Side-chain replacements in an antibody Fv designed against an IS3 family transposase

The target was the IS3 family transposase of Piscirickettsia salmonis.

Target sequence (residues cited without a prefix): MVACNLVTLPRASYYRKKQHQSDDAEIISELKTLASKHKRWGCDKMVAYLKNKGKPWNHKRIRRVYIEMGLNT

Starting Fv (heavy chain H:, light chain L:, each numbered sequentially): VH: EVKLVESGGGLVQPGGSLRLACATSGFTFSNYEMSWVRQPPGKALEWLGFIRSKKDGGTTEYSASVKGRFTISRDNSQSSLYLQMNTLRAEDSATYYCARNIRGYSTAIDYWGQGTLVTVSA VL: DIVMTQSPSSLAVSAGEKVTMNCKSSQSLYDWYTGKNDLAWYQQKPGQSPKLLIYWASTRASGVPDRFTGSGSGTDFALTISSVQAEDLAVYYCKQDSNLDTFGGGTKLEIK

Backbone model:
Amino acid sequence: MVACNLVTLPRASYYRKKQHQSDDAEIISELKTLASKHKRWGCDKMVAYLKNKGKPWNHKRIRRVYIEMGLNT
Amino acid sequence: EVKLVESGGGLVQPGGSLRLACATSGFTFSNYEMSWVRQPPGKALEWLGFIRSKKDGGTTEYSASVKGRFTISRDNSQSSLYLQMNTLRAEDSATYYCARNIRGYSTAIDYWGQGTLVTVSA
Amino acid sequence: DIVMTQSPSSLAVSAGEKVTMNCKSSQSLYDWYTGKNDLAWYQQKPGQSPKLLIYWASTRASGVPDRFTGSGSGTDFALTISSVQAEDLAVYYCKQDSNLDTFGGGTKLEIK
Repeated sequence: MVACNLVTLPRASYYRKKQHQSDDAEIISELKTLASKHKRWGCDKMVAYLKNKGKPWNHKRIRRVYIEMGLNT
Repeated sequence: EVKLVESGGGLVQPGGSLRLACATSGFTFSNYEMSWVRQPPGKALEWLGFIRSKKDGGTTEYSASVKGRFTISRDNSQSSLYLQMNTLRAEDSATYYCARNIRGYSTAIDYWGQGTLVTVSA
Repeated sequence: DIVMTQSPSSLAVSAGEKVTMNCKSSQSLYDWYTGKNDLAWYQQKPGQSPKLLIYWASTRASGVPDRFTGSGSGTDFALTISSVQAEDLAVYYCKQDSNLDTFGGGTKLEIK
């Protein structure tokens, strides 16, 4: 109880930021692995692979992360 | 209707640089992955690298033979593909082809330019 | 790197004959996502740019005559021309695009 009352961020906003960062990190890790193994794969094939593997992320979110990773390389 | 026209080839000394251009028309350039392929006189075709479509982030991959020396880029507003070649060597002498990859999950090359000749000679 | 080996390096036949040329890859070209093999065939006539004949090992590109047939899977592929014509004089290249792209060394077809 104590720690949440001492921050300027709303409690709900804090948990949304934490969850968002965690989910993106896992997507980044999976896409890095696929990119290193399958240099010919584009976004659509990586999305299909991850969905077939049972990952919970929708195509728009994976695509956003894919594009952000491409801009950094 | 689809046209790919390479330019910028010529004679260059070893260690020099050259920039090739490929003007495209007759298709929506930004939707296509594009490749560069070369062919030394009397030799086999050699794939050099590709650049992804705008949708796929426009990132590049290269063959080991040119990685670090060649840079592929695109200008989607001008429907143009480029190859920057640095630190040229005699073995880089070839006809250089601009190539369009077919859309979909095949990445076969469905259209080729006529090629531009690069000669690297002391 | 996936190495592509074509055989024979050259051959000569009479018009109307059937020819088969081979392409072997150092790794399987099977793609789980498409259920296809990532293998294409290109024809290059003297003095011309290459032209796509076959992709996915056996799918003819638009406008390619029925006499051209691609076959094989995994690591072993073939291009067959059922009745060779004079205009088929060319070098034929296979190319994989499973992990980046690699061309084979080519098979030169001559017509007597």

Nothing here rests on a binding measurement; every structure and outcome was predicted by computation.

Trial 1. H:T107S removed a methyl group from a CDR-H3 threonine that lay against R40 and hydrogen-bonded to it. The replacement was predicted to be neutral, and the starting design remained the parent, the best design so far and the basis for the next trial. Serine kept the hydrogen bond but not the packing, while H:Y105 gained a hydrogen bond to D44. The methyl group appeared dispensable.

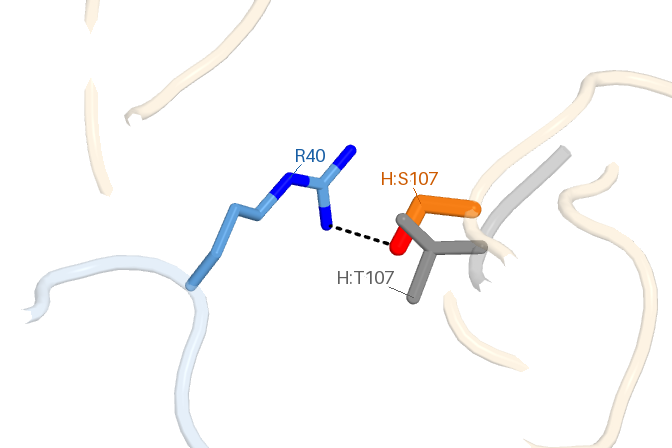
H:T107S beside R40, with the old side chain in gray, the new one in orange and the target in blue. These views use one predicted model apiece and draw its polar contacts as dashes; the text follows the consensus of the predictions, so the two can differ.

Trial 2. H:F50H/H:R52I changed two CDR-H2 residues: a phenylalanine resting on R40 and an arginine hydrogen-bonded to the backbone of K39. The pair came out behind in the prediction. The variant could not be placed reliably on the target. Isoleucine has no side-chain hydrogen-bond donor and histidine is more polar than phenylalanine, so either change could have been responsible.

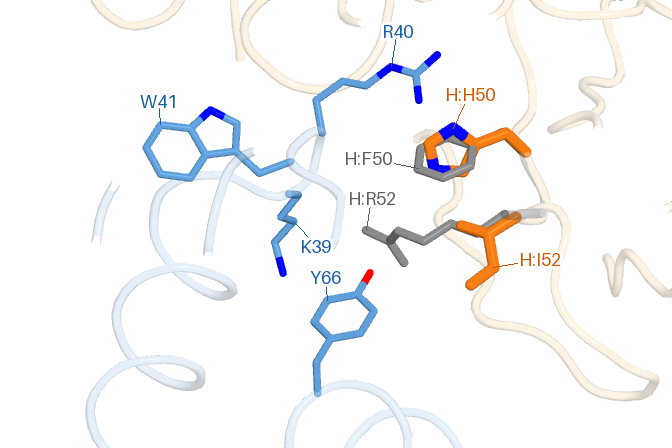
H:F50H/H:R52I superposed on the parent's pose, with K39, R40, W41 and Y66.

Trial 3. H:F50R/L:Y33L replaced the same ring on R40 together with a CDR-L1 tyrosine that covered K45 and A48. This was predicted to weaken binding, and no dependable complex emerged. An arginine next to R40 may have been repelled, or leucine may have covered the target helix less well than tyrosine.

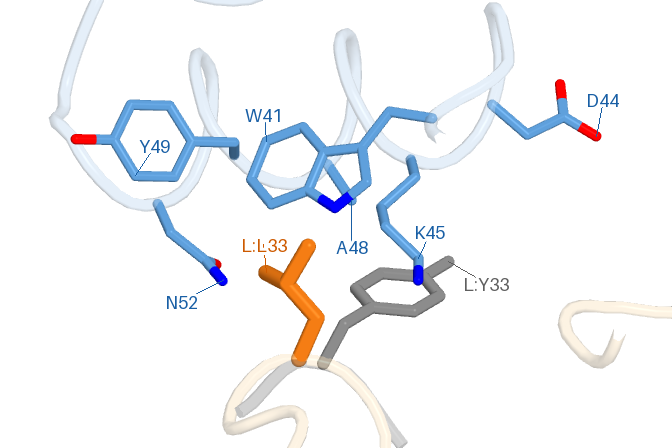
L:Y33L overlaid on the parent's pose, near W41, D44, K45, A48, Y49 and N52.

Trial 4. L:N99D/L:L100W altered CDR-L3, where the asparagine grazed K37 and K39 and the leucine leaned on K39. The combination was predicted to be deleterious, and its binding geometry was uncertain. An acid near lysines looks attractive, but any benefit may have been outweighed by the difficulty of fitting tryptophan into a leucine's space.

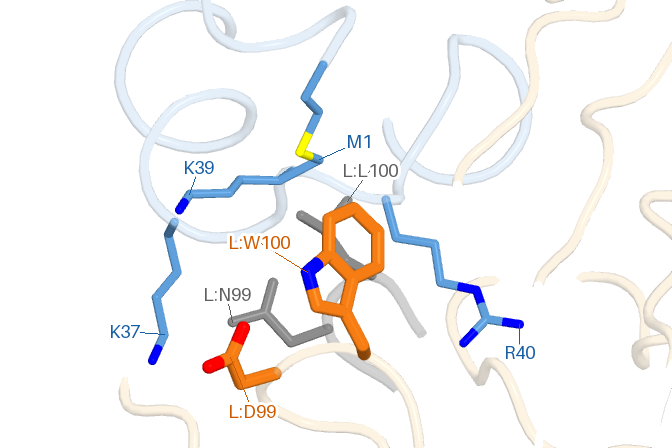
L:N99D/L:L100W with M1, K37, K39 and R40.

Trial 5. L:S98L/L:N99Y enlarged two CDR-L3 residues in marginal contact with the target, the serine with R40 and the asparagine with K37 and K39. The variant came out ahead in the prediction and became the parent. The new side chains remained peripheral, L:L98 brushing R40 and K45, and L:Y99 brushing R40. Elsewhere, H:R52 gained a hydrogen bond to the W41 backbone, and L:W32 settled against K45 and A48. The pair therefore probably acted indirectly, by adjusting how the loops sat on the target.

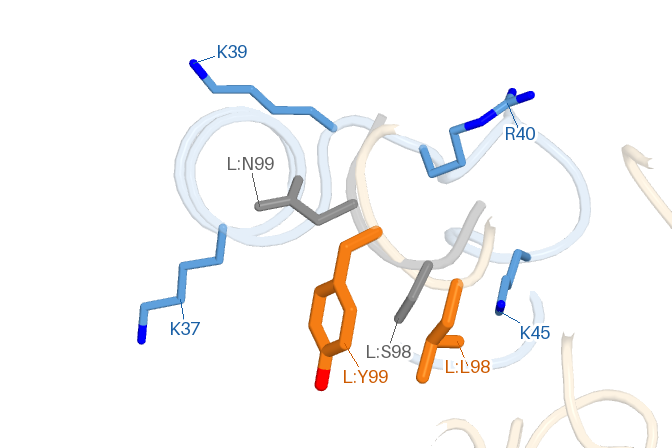
L:S98L/L:N99Y with K37, K39, R40 and K45.

Trial 6. L:Y99F/L:D101Y took the hydroxyl from the tyrosine at the edge of R40 and replaced the CDR-L3 aspartate that formed a salt bridge with that arginine. Binding was predicted to weaken greatly. No trustworthy arrangement was found for the complex. Loss of the salt bridge seemed the likelier cause, although neither replacement was tried alone.

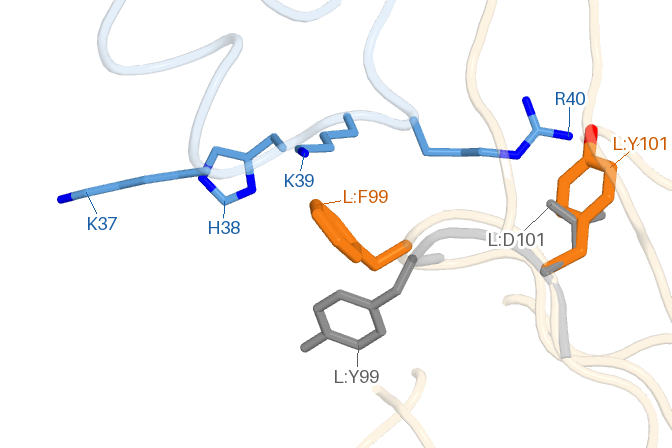
L:Y99F/L:D101Y superposed on the parent's pose, with K37, H38, K39 and R40.

Trial 7. H:R52Y exchanged the CDR-H2 arginine, now hydrogen-bonded to the backbone of both K39 and W41, for an aromatic residue. It came out behind in the prediction, with its contacts unresolved. A guanidinium group on a flexible chain can donate to several carbonyl oxygens at once, which a single hydroxyl on a rigid ring presumably could not reproduce.

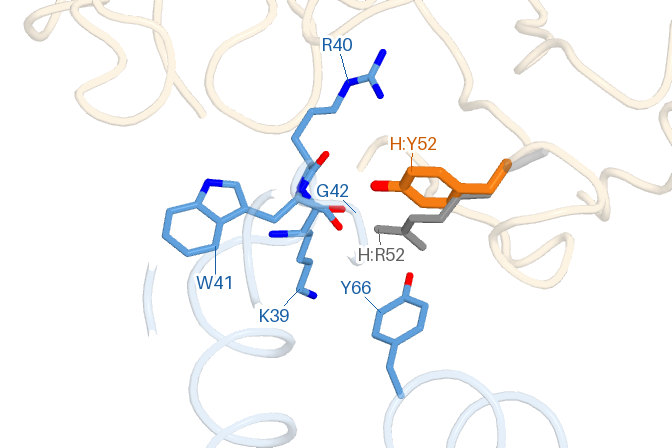
H:R52Y overlaid on the parent's pose, beside K39, R40, W41, G42 and Y66.

Trial 8. H:R52Q put a neutral amide in place of the same link to the K39 and W41 backbone. The replacement was predicted to be strongly deleterious, and the Fv had no well-defined position. Glutamine can donate hydrogen bonds, so polarity alone seemed insufficient. Together with the tyrosine result, this suggested a need for arginine's reach, geometry or charge.

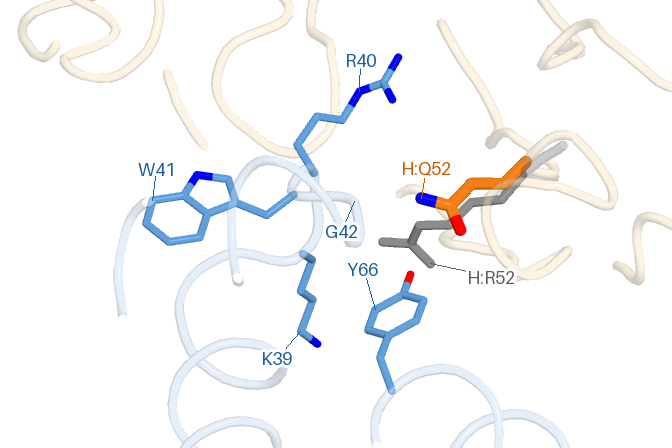
H:R52Q overlaid on the parent's pose, beside K39, R40, W41, G42 and Y66.

Trial 9. H:G57Q/H:T107S gave a side chain to a CDR-H2 glycine that had no persistent contact, and trimmed the threonine that in this parent simply rested on R40. The pair came out far ahead in the prediction and was carried forward. H:Q57 lay across I67, G70 and L71, and H:S107 hydrogen-bonded to R40. H:D56 traded its backbone hydrogen bond to Y66 for a side-chain bond and packing, and H:Y105 again bonded to D44. Because H:T107S alone had been neutral in the starting design, the glutamine's coverage of a nonpolar helical patch was the likelier source of the gain, though the two may have cooperated.

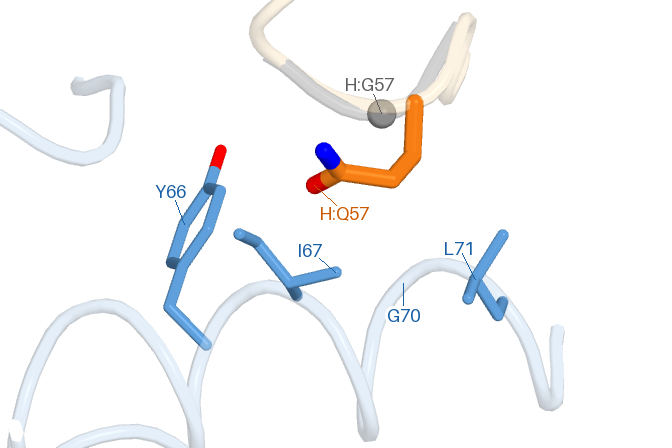
H:G57Q with Y66, I67, G70 and L71.

Trial 10. L:W32L reduced the CDR-L1 tryptophan that spanned W41, K45, A48 and Y49. This was predicted to weaken binding sharply, and the modelled complex was too uncertain to yield contacts. Leucine is hydrophobic too, but it probably could not match the broad, flat indole across this surface.

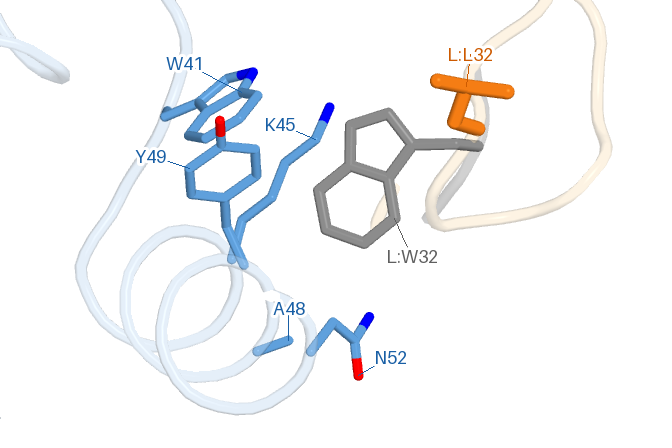
L:W32L superposed on the parent's pose, with W41, K45, A48, Y49 and N52.

Trial 11. L:D31H replaced the neighbouring CDR-L1 aspartate, the salt-bridge partner of K45. The variant fell far behind in the prediction and lacked a reliable placement. Histidine is bulkier and carries no negative charge, so loss of the ion pair was a plausible explanation.

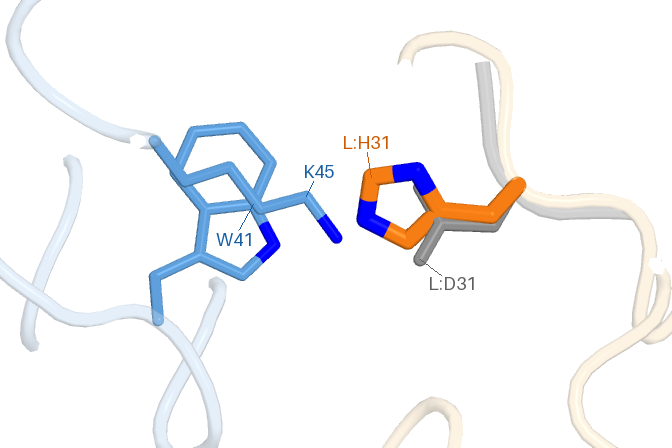
L:D31H overlaid on the parent's pose, near W41 and K45.

Trial 12. L:W32A cut the side chain lying on W41, K45, A48 and Y49 back to a methyl group. The change was predicted to be highly deleterious, leaving no clear binding mode. With leucine and alanine both faring poorly, the position appeared to depend on a large aromatic surface.

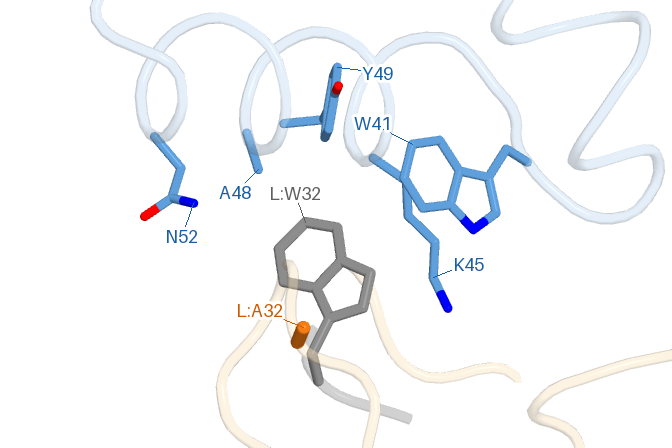
L:W32A with W41, K45, A48, Y49 and N52.

Trial 13. H:F50L made the CDR-H2 residue against R40 aliphatic. Binding was predicted to weaken. The Fv adopted a different pose, in which H:L50 had no lasting contact with the target. An aromatic face is a good partner for arginine, and the ring may have helped to fix the orientation of the complex.

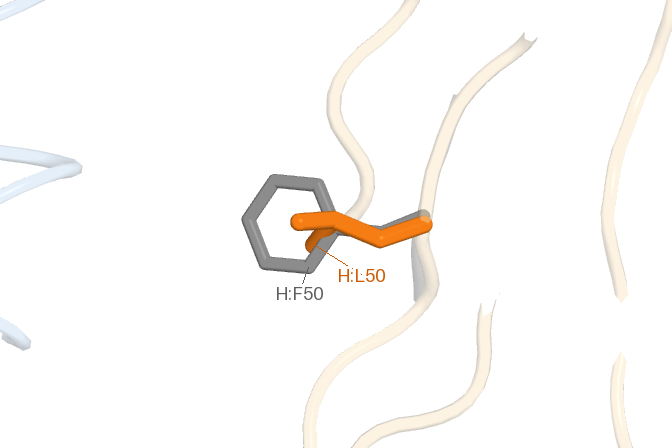
H:F50L, with the parent superposed on the variant's pose and no target residue drawn.

Trial 14. L:D101E lengthened the CDR-L3 acid paired with R40 by one methylene. It came out behind in the prediction. Glutamate kept the salt bridge and added packing against R40, so the contacts did not explain the result. The longer chain may have been strained or more costly to immobilize.

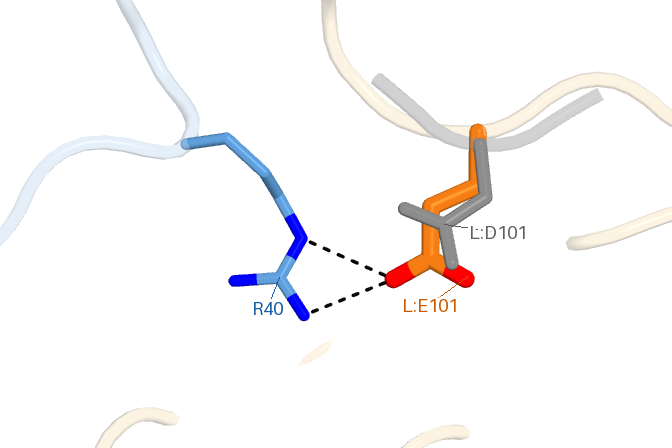
L:D101E beside R40.

Trial 15. H:F50S substituted a small polar side chain for the ring on R40. The replacement was predicted to be severely deleterious. The pose changed, as it had with leucine, and H:S50 made no consistent contact. The order of phenylalanine, then leucine, then serine suggested that nonpolar bulk mattered here and that the phenyl ring supplied it best.

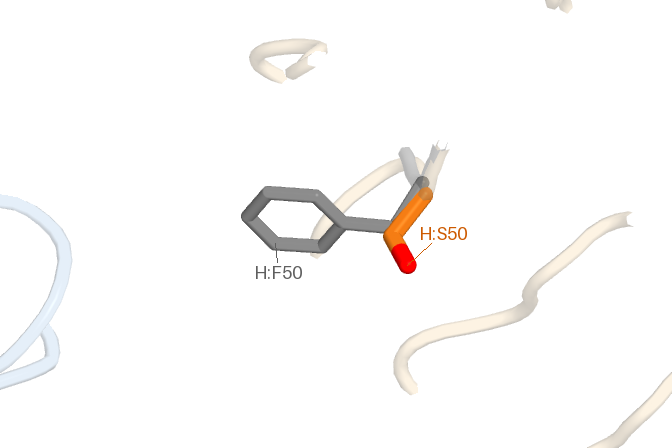
H:F50S, with the parent superposed on the variant's pose and no target residue drawn.

Trial 16. H:D56E lengthened a CDR-H2 acid that hydrogen-bonded to the C43 backbone and to Y66, against which it also lay. This was predicted to strengthen binding, and the variant became the parent. Glutamate retained those contacts and also reached G42. L:Y33 gained packing against D44, while a salt bridge between H:K55 and D44 was lost. The added length apparently gave a closer fit that outweighed the lost ion pair.

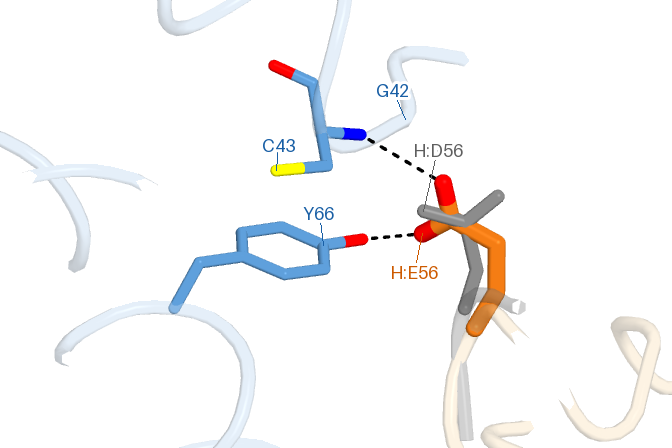
H:D56E with G42, C43 and Y66.

Trial 17. L:L98D placed an acid at the CDR-L3 position where leucine skimmed R40 and K45. The variant came out far behind in the prediction, and its position on the target was undetermined. The leucine's light contacts did not account for so large an effect. Despite the basic residues nearby, a carboxylate may have been costly to desolvate or repelled by L:D31 and L:D101.

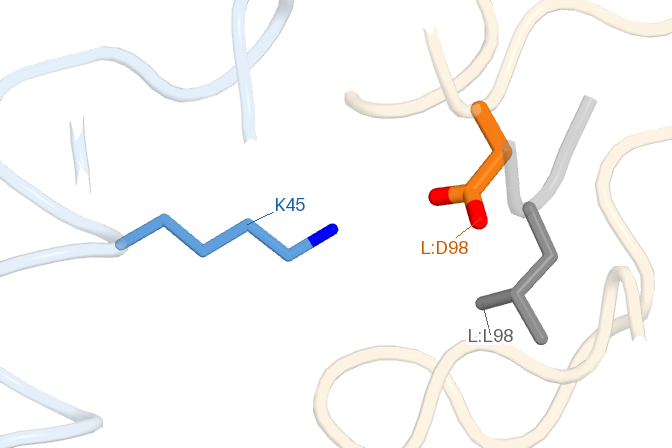
L:L98D beside K45.

Trial 18. H:E56V/H:Q57L made two CDR-H2 residues nonpolar: the glutamate engaging G42, C43 and Y66, and the glutamine covering I67, G70 and L71. The pair was predicted to weaken binding greatly, and no credible complex was obtained. Valine cannot make the glutamate's side-chain hydrogen bonds, which offered a likely reason, but the leucine's own effect remained unknown.

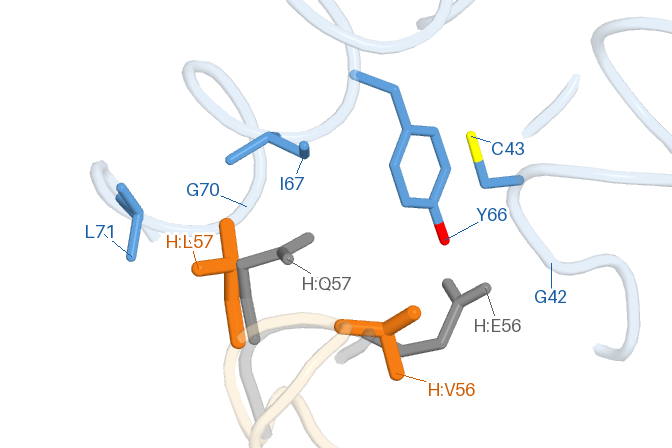
H:E56V/H:Q57L overlaid on the parent's pose, with G42, C43, Y66, I67, G70 and L71.

The best design overall was that of trial 16, carrying H:D56E/H:G57Q/H:T107S/L:S98L/L:N99Y. It came out far ahead of the starting Fv in the prediction, and its interface was modelled with confidence.

Final Fv: VH: EVKLVESGGGLVQPGGSLRLACATSGFTFSNYEMSWVRQPPGKALEWLGFIRSKKEQGTTEYSASVKGRFTISRDNSQSSLYLQMNTLRAEDSATYYCARNIRGYSSAIDYWGQGTLVTVSA VL: DIVMTQSPSSLAVSAGEKVTMNCKSSQSLYDWYTGKNDLAWYQQKPGQSPKLLIYWASTRASGVPDRFTGSGSGTDFALTISSVQAEDLAVYYCKQDLYLDTFGGGTKLEIK

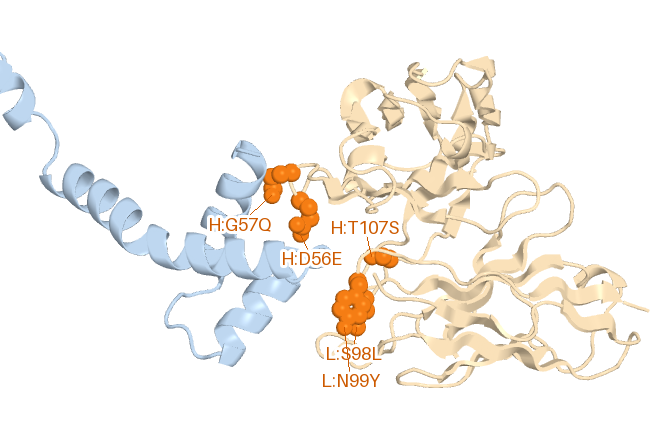
The whole final complex, with the target in pale blue, the Fv in pale orange and the side chains that differ from the start as orange spheres.

At the target loop from K39 to G42, the predictions favored a binder that surrounded R40 with acids at H:E33 and L:D101, a phenyl ring at H:F50 and a small hydroxyl residue at H:S107. Arginine was preferred at H:R52, where it held the loop's backbone, while H:E61 and L:L100 lay against K39. The roles of H:E33 and H:E61 rested on the modelled structure alone, since neither was varied.

On the helix from C43 to N52, the predictions favored an acid at L:D31 opposite K45 and a large aromatic residue at L:W32, supported by L:Y33 and H:Y105. Toward the helix from Y66 to L71, they favored glutamate at H:E56, linking Y66 with the C43 backbone, and glutamine at H:Q57 over the nonpolar patch. The bulky pair L:L98 and L:Y99 was preferred at the rim.

The changes to avoid, according to the predictions, were shrinking H:F50 or L:W32, replacing H:R52, removing the acids facing R40 and K45, making H:E56 and H:Q57 nonpolar together, and introducing an acid at L:L98. Matching charge was not enough: the same aspartate-to-glutamate replacement was predicted to be beneficial at H:D56 and deleterious at L:D101.